# Mutational analysis of a minibinder against an actinomycete thioesterase domain-containing protein

The binder covers a surface formed by two helical segments, a strand and adjoining loops on its target, a thioesterase domain-containing protein from Actinomycetes. Aliphatic side chains lie there among arginines and glycines. The binder is a helical miniprotein of 68 residues.

Target sequence: MASSVQSINERIAPGSICWACGPARSDGLGLRHHPAGKGVTAEWQGGAFYEGAPGRLHNGLLAVLLEEVSGWAAIHHVLQERGRLNGIRILGLDVEYLDVVPSDEPVTLEAIPESCEGDVVTTKAVLRVKDIVLATATARLAAN

Starting binder sequence: SKFTKAEEAEIEEEFEELFEELMIDAKYAVAYVLNKNGGSDEDFSEAIEEIREFLKEALDEILEEILK

Backbone model:
């Protein structure tokens, strides 16, 4: 059976034109996030267009990917816990670049909401290629 | 039973995962309806707890039937 599981992006923000994950955006990154327990996952395939050094994804692009999956983990948390999200804003993102990420391989992104104090959700995210963690992030997001 | 003990354990684990996935979807569905109609956070929590109890009971009954 072909996958028809609707992403969180499509379910709750179908009109978004966000460059990274907007379902109504045809020329963006096309990120789609799916529930994975308390967190979320996404798969993404890049290519040469997104290279920094030859054959490698630009590190800044990795930060975009990690920020997006972190934001959707916070959104997922708030909606699962409270049933309502009035707004979300990233407060900080700390990325660790552990090794080079090939531009021609699919990446897997996973993020979990690690803690929540008031309206601030702290998330942990990992970026993998072939099950090897190549970058990680900790984010803080105001989500209310 | 038509299953080995190891197979029964695997089926039980799959049902736990199914229950968790169904609850995730239920929370999104309830949130959508309540947000559209001006429902409260308390309404959300109450509906989810009722759904959780009913769904767990229903899935336990199905699992028991499958494994007998």
């Amino acid at each position: 059976m072909a996958s028809s599981v609707q992403s969180i992006n499509e379910r709750i923000a179908p009109g978004s034109i966000c460059w990274a994950c907007g379902p109504a955006r045809s020329d963006g990154l096309g990120l789609r996030h799916h529930p994975a327990g308390k967190g979320v996952t996404a798969e993404w395939q890049g290519g040469a267009f997104y290279e920094g050094a030859p054959g490698r994804l630009h590190n800044g692009l990795l930060a975009v990917l990690l920020e997006e999956v972190s934001g959707w983990a916070a959104i997922h948390h708030v909606l699962q816990e409270r049933g309502r999200l009035n707004g979300i804003r990233i407060l900080g993102l700390d990325v660790e670049y552990l090794d080079v990420v090939p531009s021609d391989e699919p990446v897997t992104l996973e993020a979990i909401p690690e803690s929540c104090e008031g309206d601030v959700v702290t998330t942990k995210a990992v970026l993998r290629v072939k099950d090897i963690v190549l970058a990680t992030a900790t984010a803080r997001l105001a989500a209310n | 039973s038509k299953f080995t003990k190891a197979e029964e354990a695997e089926i039980e684990e799959e049902f736990e995962e199914l229950f968790e996935e169904l609850m995730i979807d239920a929370k999104y569905a309830v949130a959508y309806v309540l947000n559209k109609n001006g429902g409260s956070d308390e309404d959300f929590s109450e509906a989810i707890e009722e759904i959780r109890e009913f769904l767990k009971e229903a899935l336990d009954e199905i699992l028991e039937e499958i494994l007998k």

All structures and binding outcomes described here are computed predictions, not measurements. Each candidate is made from the best design so far, called the reference, and compared with it. Mutations are always in the binder and are carried forward only where stated.

1. Y28R replaces a first-helix tyrosine that lies against target I8, R11, I12, H76 and L79 and hydrogen-bonds to H76. The variant is predicted to bind far less strongly. No reliable pose emerges, plausibly because arginine lacks the ring that spans both target helices and brings positive charge near target R11.

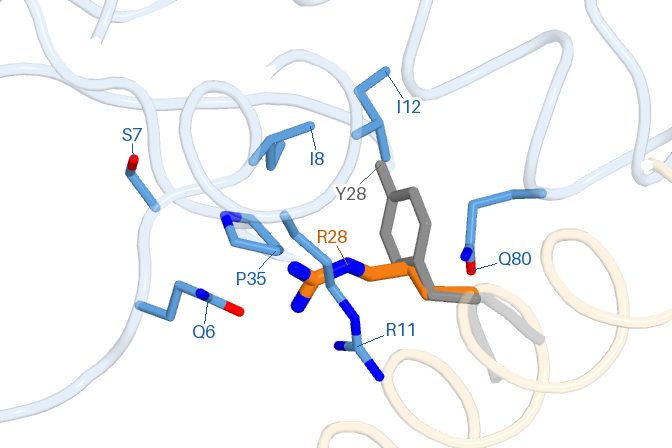
Y28R overlaid on the reference pose near target I8, R11 and I12, with the old side chain gray, the new one orange and target residues blue. Dashes in these pictures mark polar contacts in a single prediction; a bond that most other predictions lack is treated as absent in the text.

2. K27T/D41Y changes a first-helix lysine resting on target Q80 and a second-helix aspartate paired with target R84. The pair pushes predicted binding sharply downward. The binder cannot be placed with confidence, and the loss cannot be assigned to either mutation.

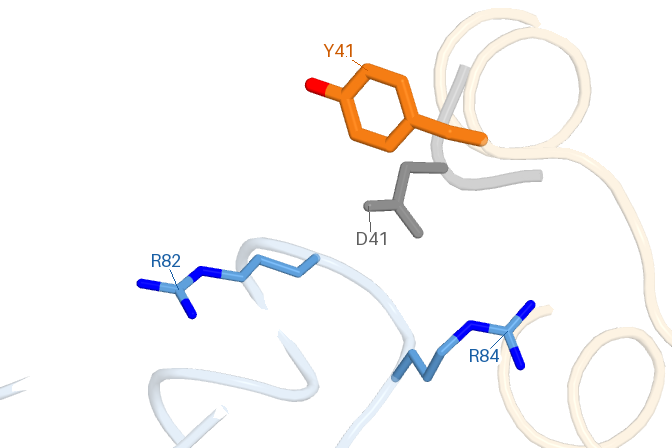
D41Y overlaid on the reference pose beside target R82 and R84.

3. E21D/I24T alters two first-helix residues: E21 has no stable partner, while I24 touches target P35, G37 and Q80. The computed outcome is negative for binding. T24 retains P35 and Q80, including the backbone hydrogen bond to Q80, but loses G37. A smaller, more polar side chain probably fills this site less well, although E21D may contribute.

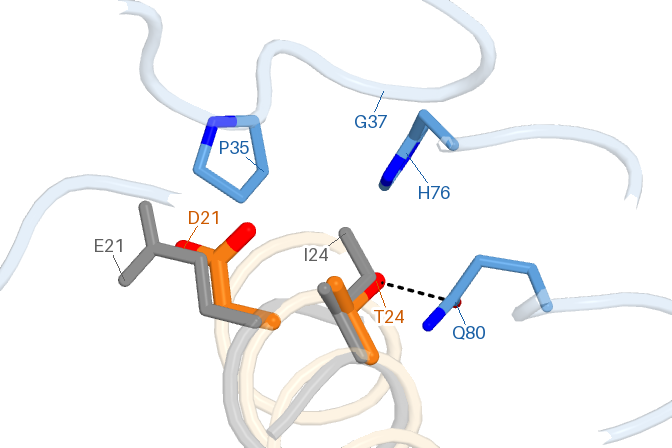
E21D/I24T with target P35, G37, H76 and Q80.

4. I24A alone shortens the isoleucine that covers target P35, G37 and Q80. The binder is expected to show a large loss in affinity. Only the backbone hydrogen bond to Q80 survives, which suggests that nonpolar packing supplies much of this position's value.

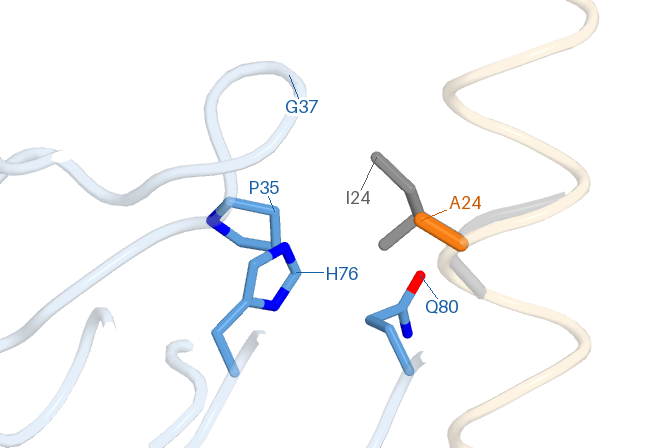
I24A with target P35, G37, H76 and Q80.

5. Y28N/F44W replaces the tyrosine spanning the target helices and enlarges a second-helix phenylalanine lying on target R82 and G83. With these mutations, modelled recognition deteriorates. N28 exchanges the tyrosine's contacts for a hydrogen bond to target Q80, while W44 keeps the phenylalanine's partners. Binder A31 and Y32 gain packing, but I24 leaves target P35 and the salt bridges to target R11 and R84 disappear. The missing tyrosine ring is the likelier cause, though it is not tested alone here.

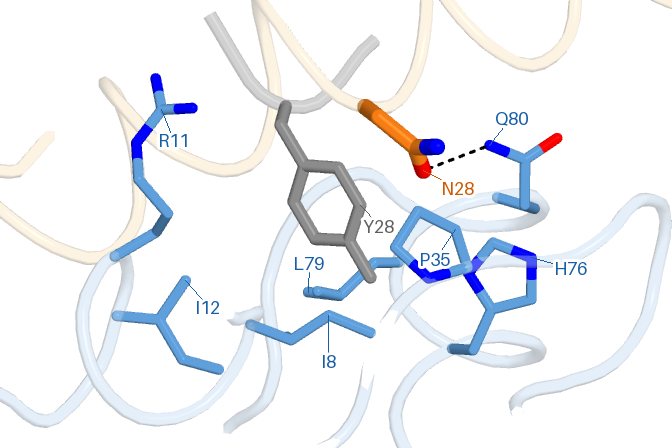
Y28N among target I8, R11, I12, H76, L79 and Q80.

6. A31R/N35L changes a first-helix alanine set against target G83 and an asparagine that hydrogen-bonds to the G83 backbone and to target R84. The prediction is a far less potent binder, with no dependable pose. Arginine may be too bulky for the close approach to G83, but its effect cannot be separated from that of leucine.

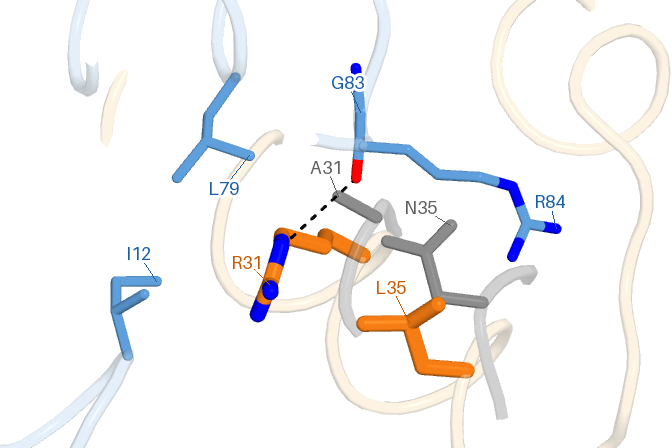
A31R/N35L with target I12, L79, G83 and R84.

7. Y32I/N35M replaces a first-helix tyrosine without lasting target contact and the asparagine bonded to target G83 and R84. The variant is predicted to bind more strongly and becomes the reference. I32 settles against target R11 and I12, and M35 against L79 and R84. Together, the new contacts seem to outweigh the lost hydrogen bonds, perhaps because the arginine stems offer additional nonpolar surface.

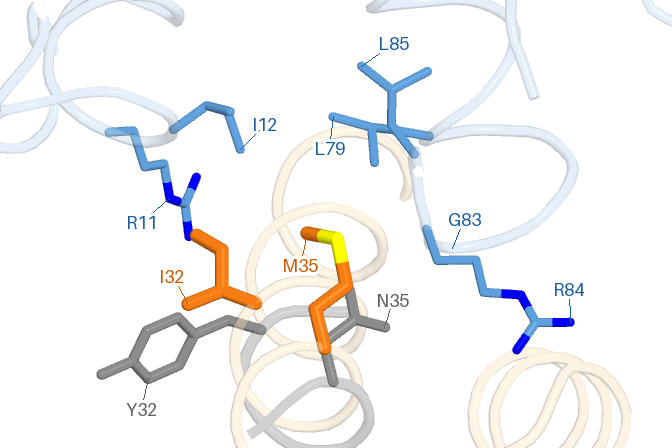
Y32I/N35M with target R11, I12, L79, G83 and R84.

8. I32V/F44W trims the isoleucine on target R11 and I12 and enlarges the phenylalanine, which now touches target Q80, R82 and G83. Predicted binding is essentially unmoved, and the reference stands. V32 only grazes its partners, whereas W44 adds target E81 and binder K27 gains a hydrogen bond to the Q80 backbone. A loss and a gain may cancel, or both mutations may be nearly neutral.

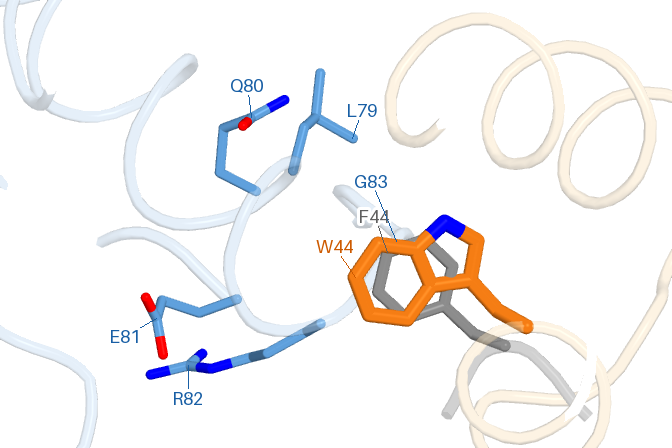
F44W beside target Q80, E81, R82 and G83.

9. F44I puts a branched aliphatic residue in place of the ring on target Q80, R82 and G83. The computed result is strongly negative for binding. I44 touches G83 and R84 instead, and binder M35 loses target R84, although K27 bonds to the Q80 backbone. A broad aromatic face probably suits the exposed backbone around G83 better.

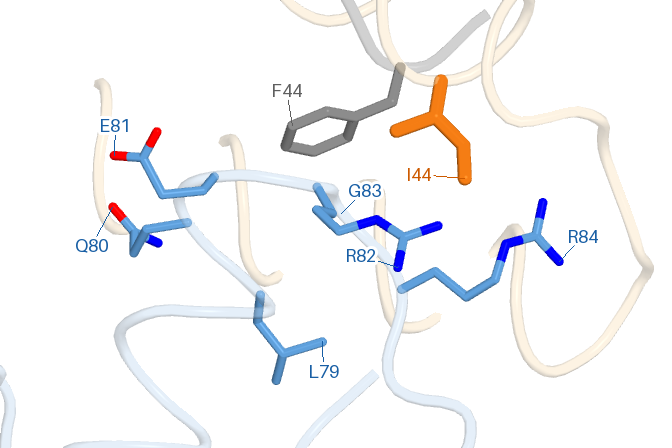
F44I beside target Q80, R82, G83 and R84.

10. K27R/I32K changes the lysine on target Q80 and the isoleucine on target R11 and I12. A large loss in affinity is predicted. R27 keeps Q80 and adds a hydrogen bond to it, but K32 loses I12 and scarcely reaches R11. Lost packing and like charges near R11 offer a plausible explanation, without excluding a cost from K27R.

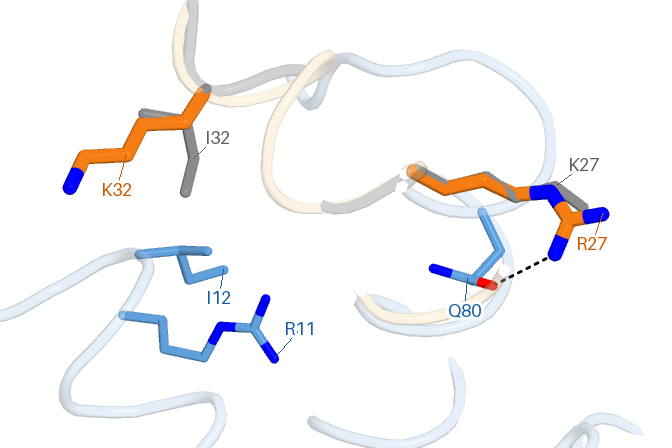
K27R/I32K with target R11, I12 and Q80.

11. D41E lengthens the aspartate that forms a salt bridge with target R84. Recognition is expected to improve, and this candidate becomes the reference. E41 gives up that bridge and lies against target R82. The extra methylene may allow a better fit while keeping negative charge near the arginines; the original bridge appears dispensable.

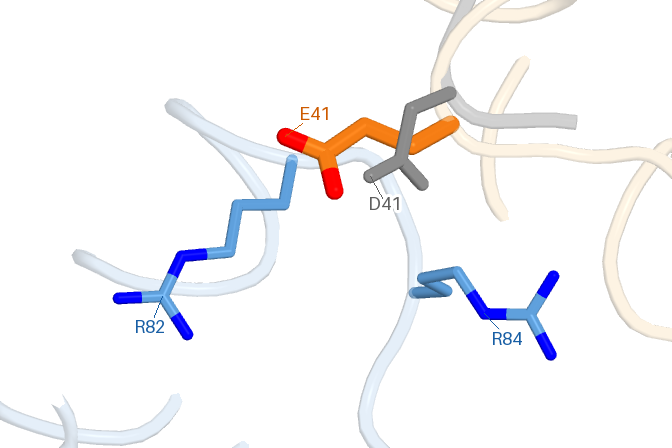
D41E with target R82 and R84.

12. A29P/M35Y replaces a first-helix alanine that brushes target R11 and the methionine on target L79 and R84. These mutations render the modelled binder far less potent. P29 still brushes R11, and Y35 retains only R84. Binder D25 loses its salt bridge to R11 and F44 loses target Q80, although K27 bonds to the Q80 backbone. Proline may distort the helix, and tyrosine may fit less readily than flexible methionine.

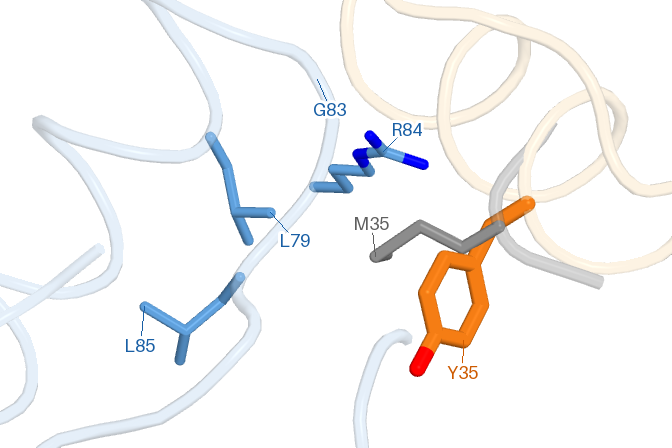
M35Y with target L79, G83, R84 and L85.

13. L22E/I24N changes a first-helix leucine with no persistent target contact and the isoleucine on target P35, G37 and Q80. The variant is predicted to bind much less strongly. N24 keeps only Q80, consistent with a need for nonpolar bulk here, though L22E may add to the loss.

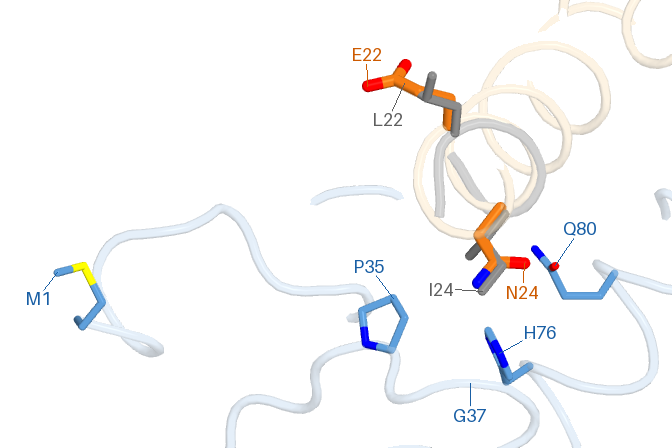
L22E/I24N with target P35, G37, H76 and Q80.

14. Y28R again removes the tyrosine on target I8, R11, I12, H76 and L79, now in a binder carrying I32, M35 and E41. It drives computed binding steeply downward. Once more there is no trustworthy pose, suggesting that the added packing nearby cannot compensate for the ring.

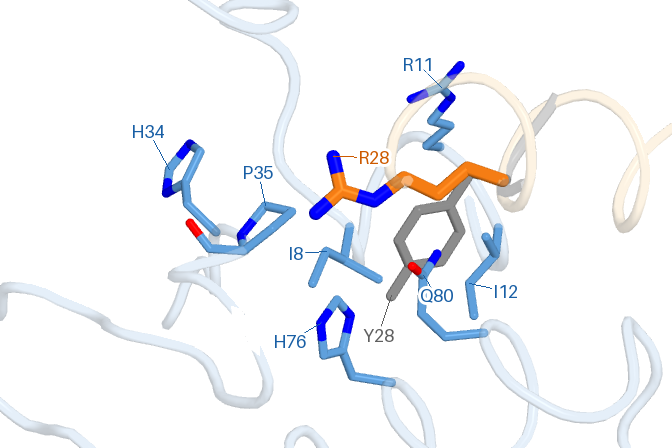
Y28R overlaid on the reference pose near target I8, R11, I12 and H76.

15. L22P alters a leucine that makes no stable contact with the target. The computed effect on binding is strongly negative. P22 likewise has no partner, and binder K27 gains a hydrogen bond to the backbone of target Q80, so the contacts do not explain the loss. Proline, which lacks an amide hydrogen, probably destabilizes the first helix.

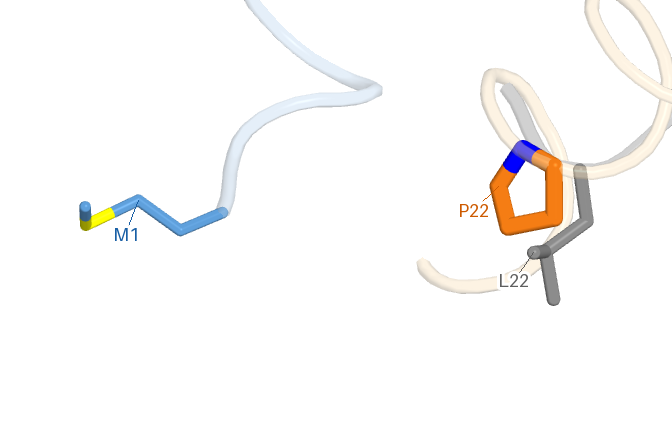
L22P with target M1.

16. A29D/S45K changes the alanine at the edge of target R11 and a second-helix serine without a steady partner. The binder shows a predicted gain in affinity and becomes the reference. D29 forms a salt bridge with R11, binder D25 gains a backbone hydrogen bond to the same arginine, and K45 lightly touches target E81. Charge pairing at R11 seems the likelier source, but neither mutation is tested alone.

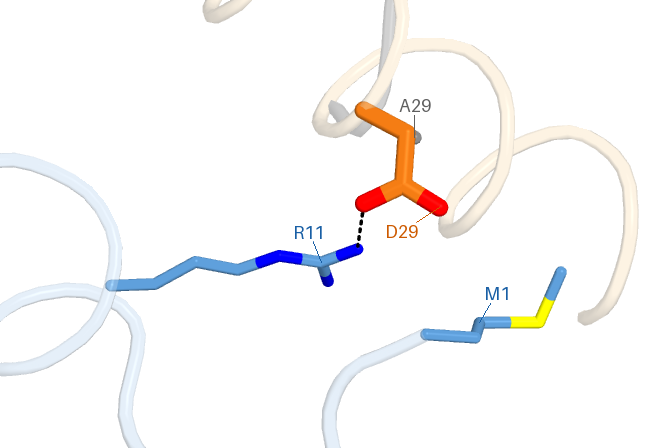
A29D with target M1 and R11.

17. D29Y/F44L replaces the aspartate paired with target R11 and the ring on target Q80, R82 and G83. Recognition is expected to deteriorate severely. No pose is well defined; losing the charge pair and losing the aromatic face could both contribute.

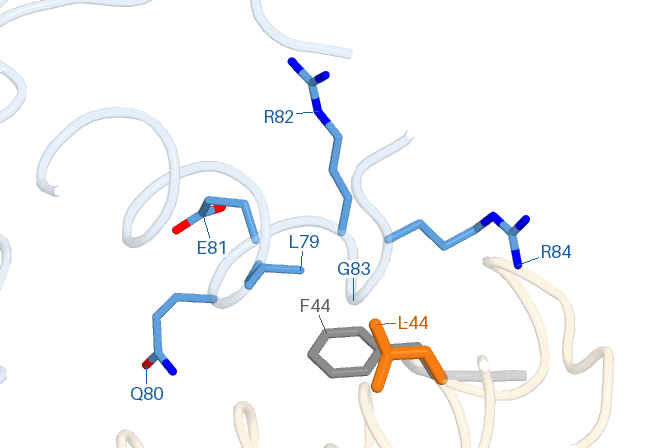
F44L overlaid on the reference pose near target Q80, R82 and G83.

18. K27H/D29A changes the lysine on target Q80 and returns the aspartate paired with target R11 to alanine. The pair is predicted to leave the binder far less potent. H27 still rests on Q80, but A29 hardly touches R11, and binder D25 loses its backbone hydrogen bond there. A weaker hold on R11 is a likely cause, with a possible contribution from histidine.

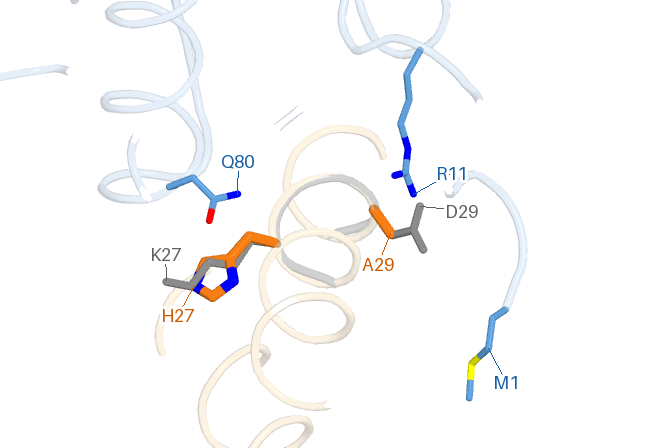
K27H/D29A with target M1, R11 and Q80.

The best design overall is candidate 16, which carries A29D/Y32I/N35M/D41E/S45K. It is predicted to bind far better than the starting design, and its interface is modelled with confidence.

Final binder sequence: SKFTKAEEAEIEEEFEELFEELMIDAKYDVAIVLMKNGGSEEDFKEAIEEIREFLKEALDEILEEILK

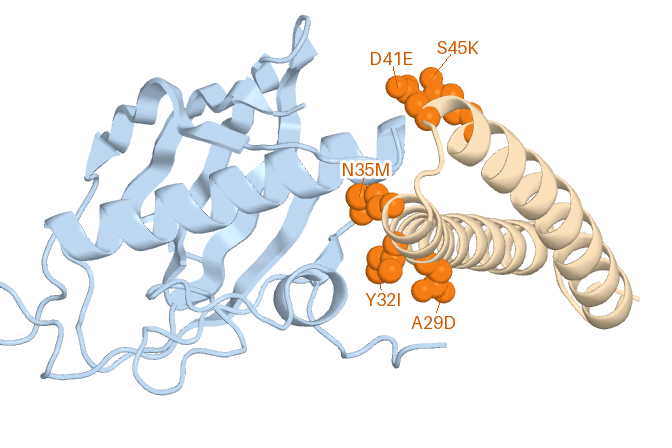
The final complex, with the target pale blue, the binder pale orange and side chains that differ from the start shown as orange spheres.

The predictions favor an interface built on three binder residues: isoleucine at 24 against target P35, G37 and Q80, tyrosine at 28 across both target helices, and an aromatic ring at 44 over target Q80, R82 and G83. Phenylalanine serves at 44, and tryptophan appears tolerated. Isoleucine at 32 and methionine at 35, favored as a pair, extend the packing toward target I12, L79 and R84.

Around this core, the preferred design places aspartates at 25 and 29 beside target R11 and glutamate at 41 against target R82. It retains binder K27 and A31 and includes K45, although their individual contributions are unresolved. The predictions argue against small or polar residues at 24, arginine at 28, branched aliphatic residues at 44 and proline in the first helix, and more tentatively against bulk at 31 and positive charge at 32.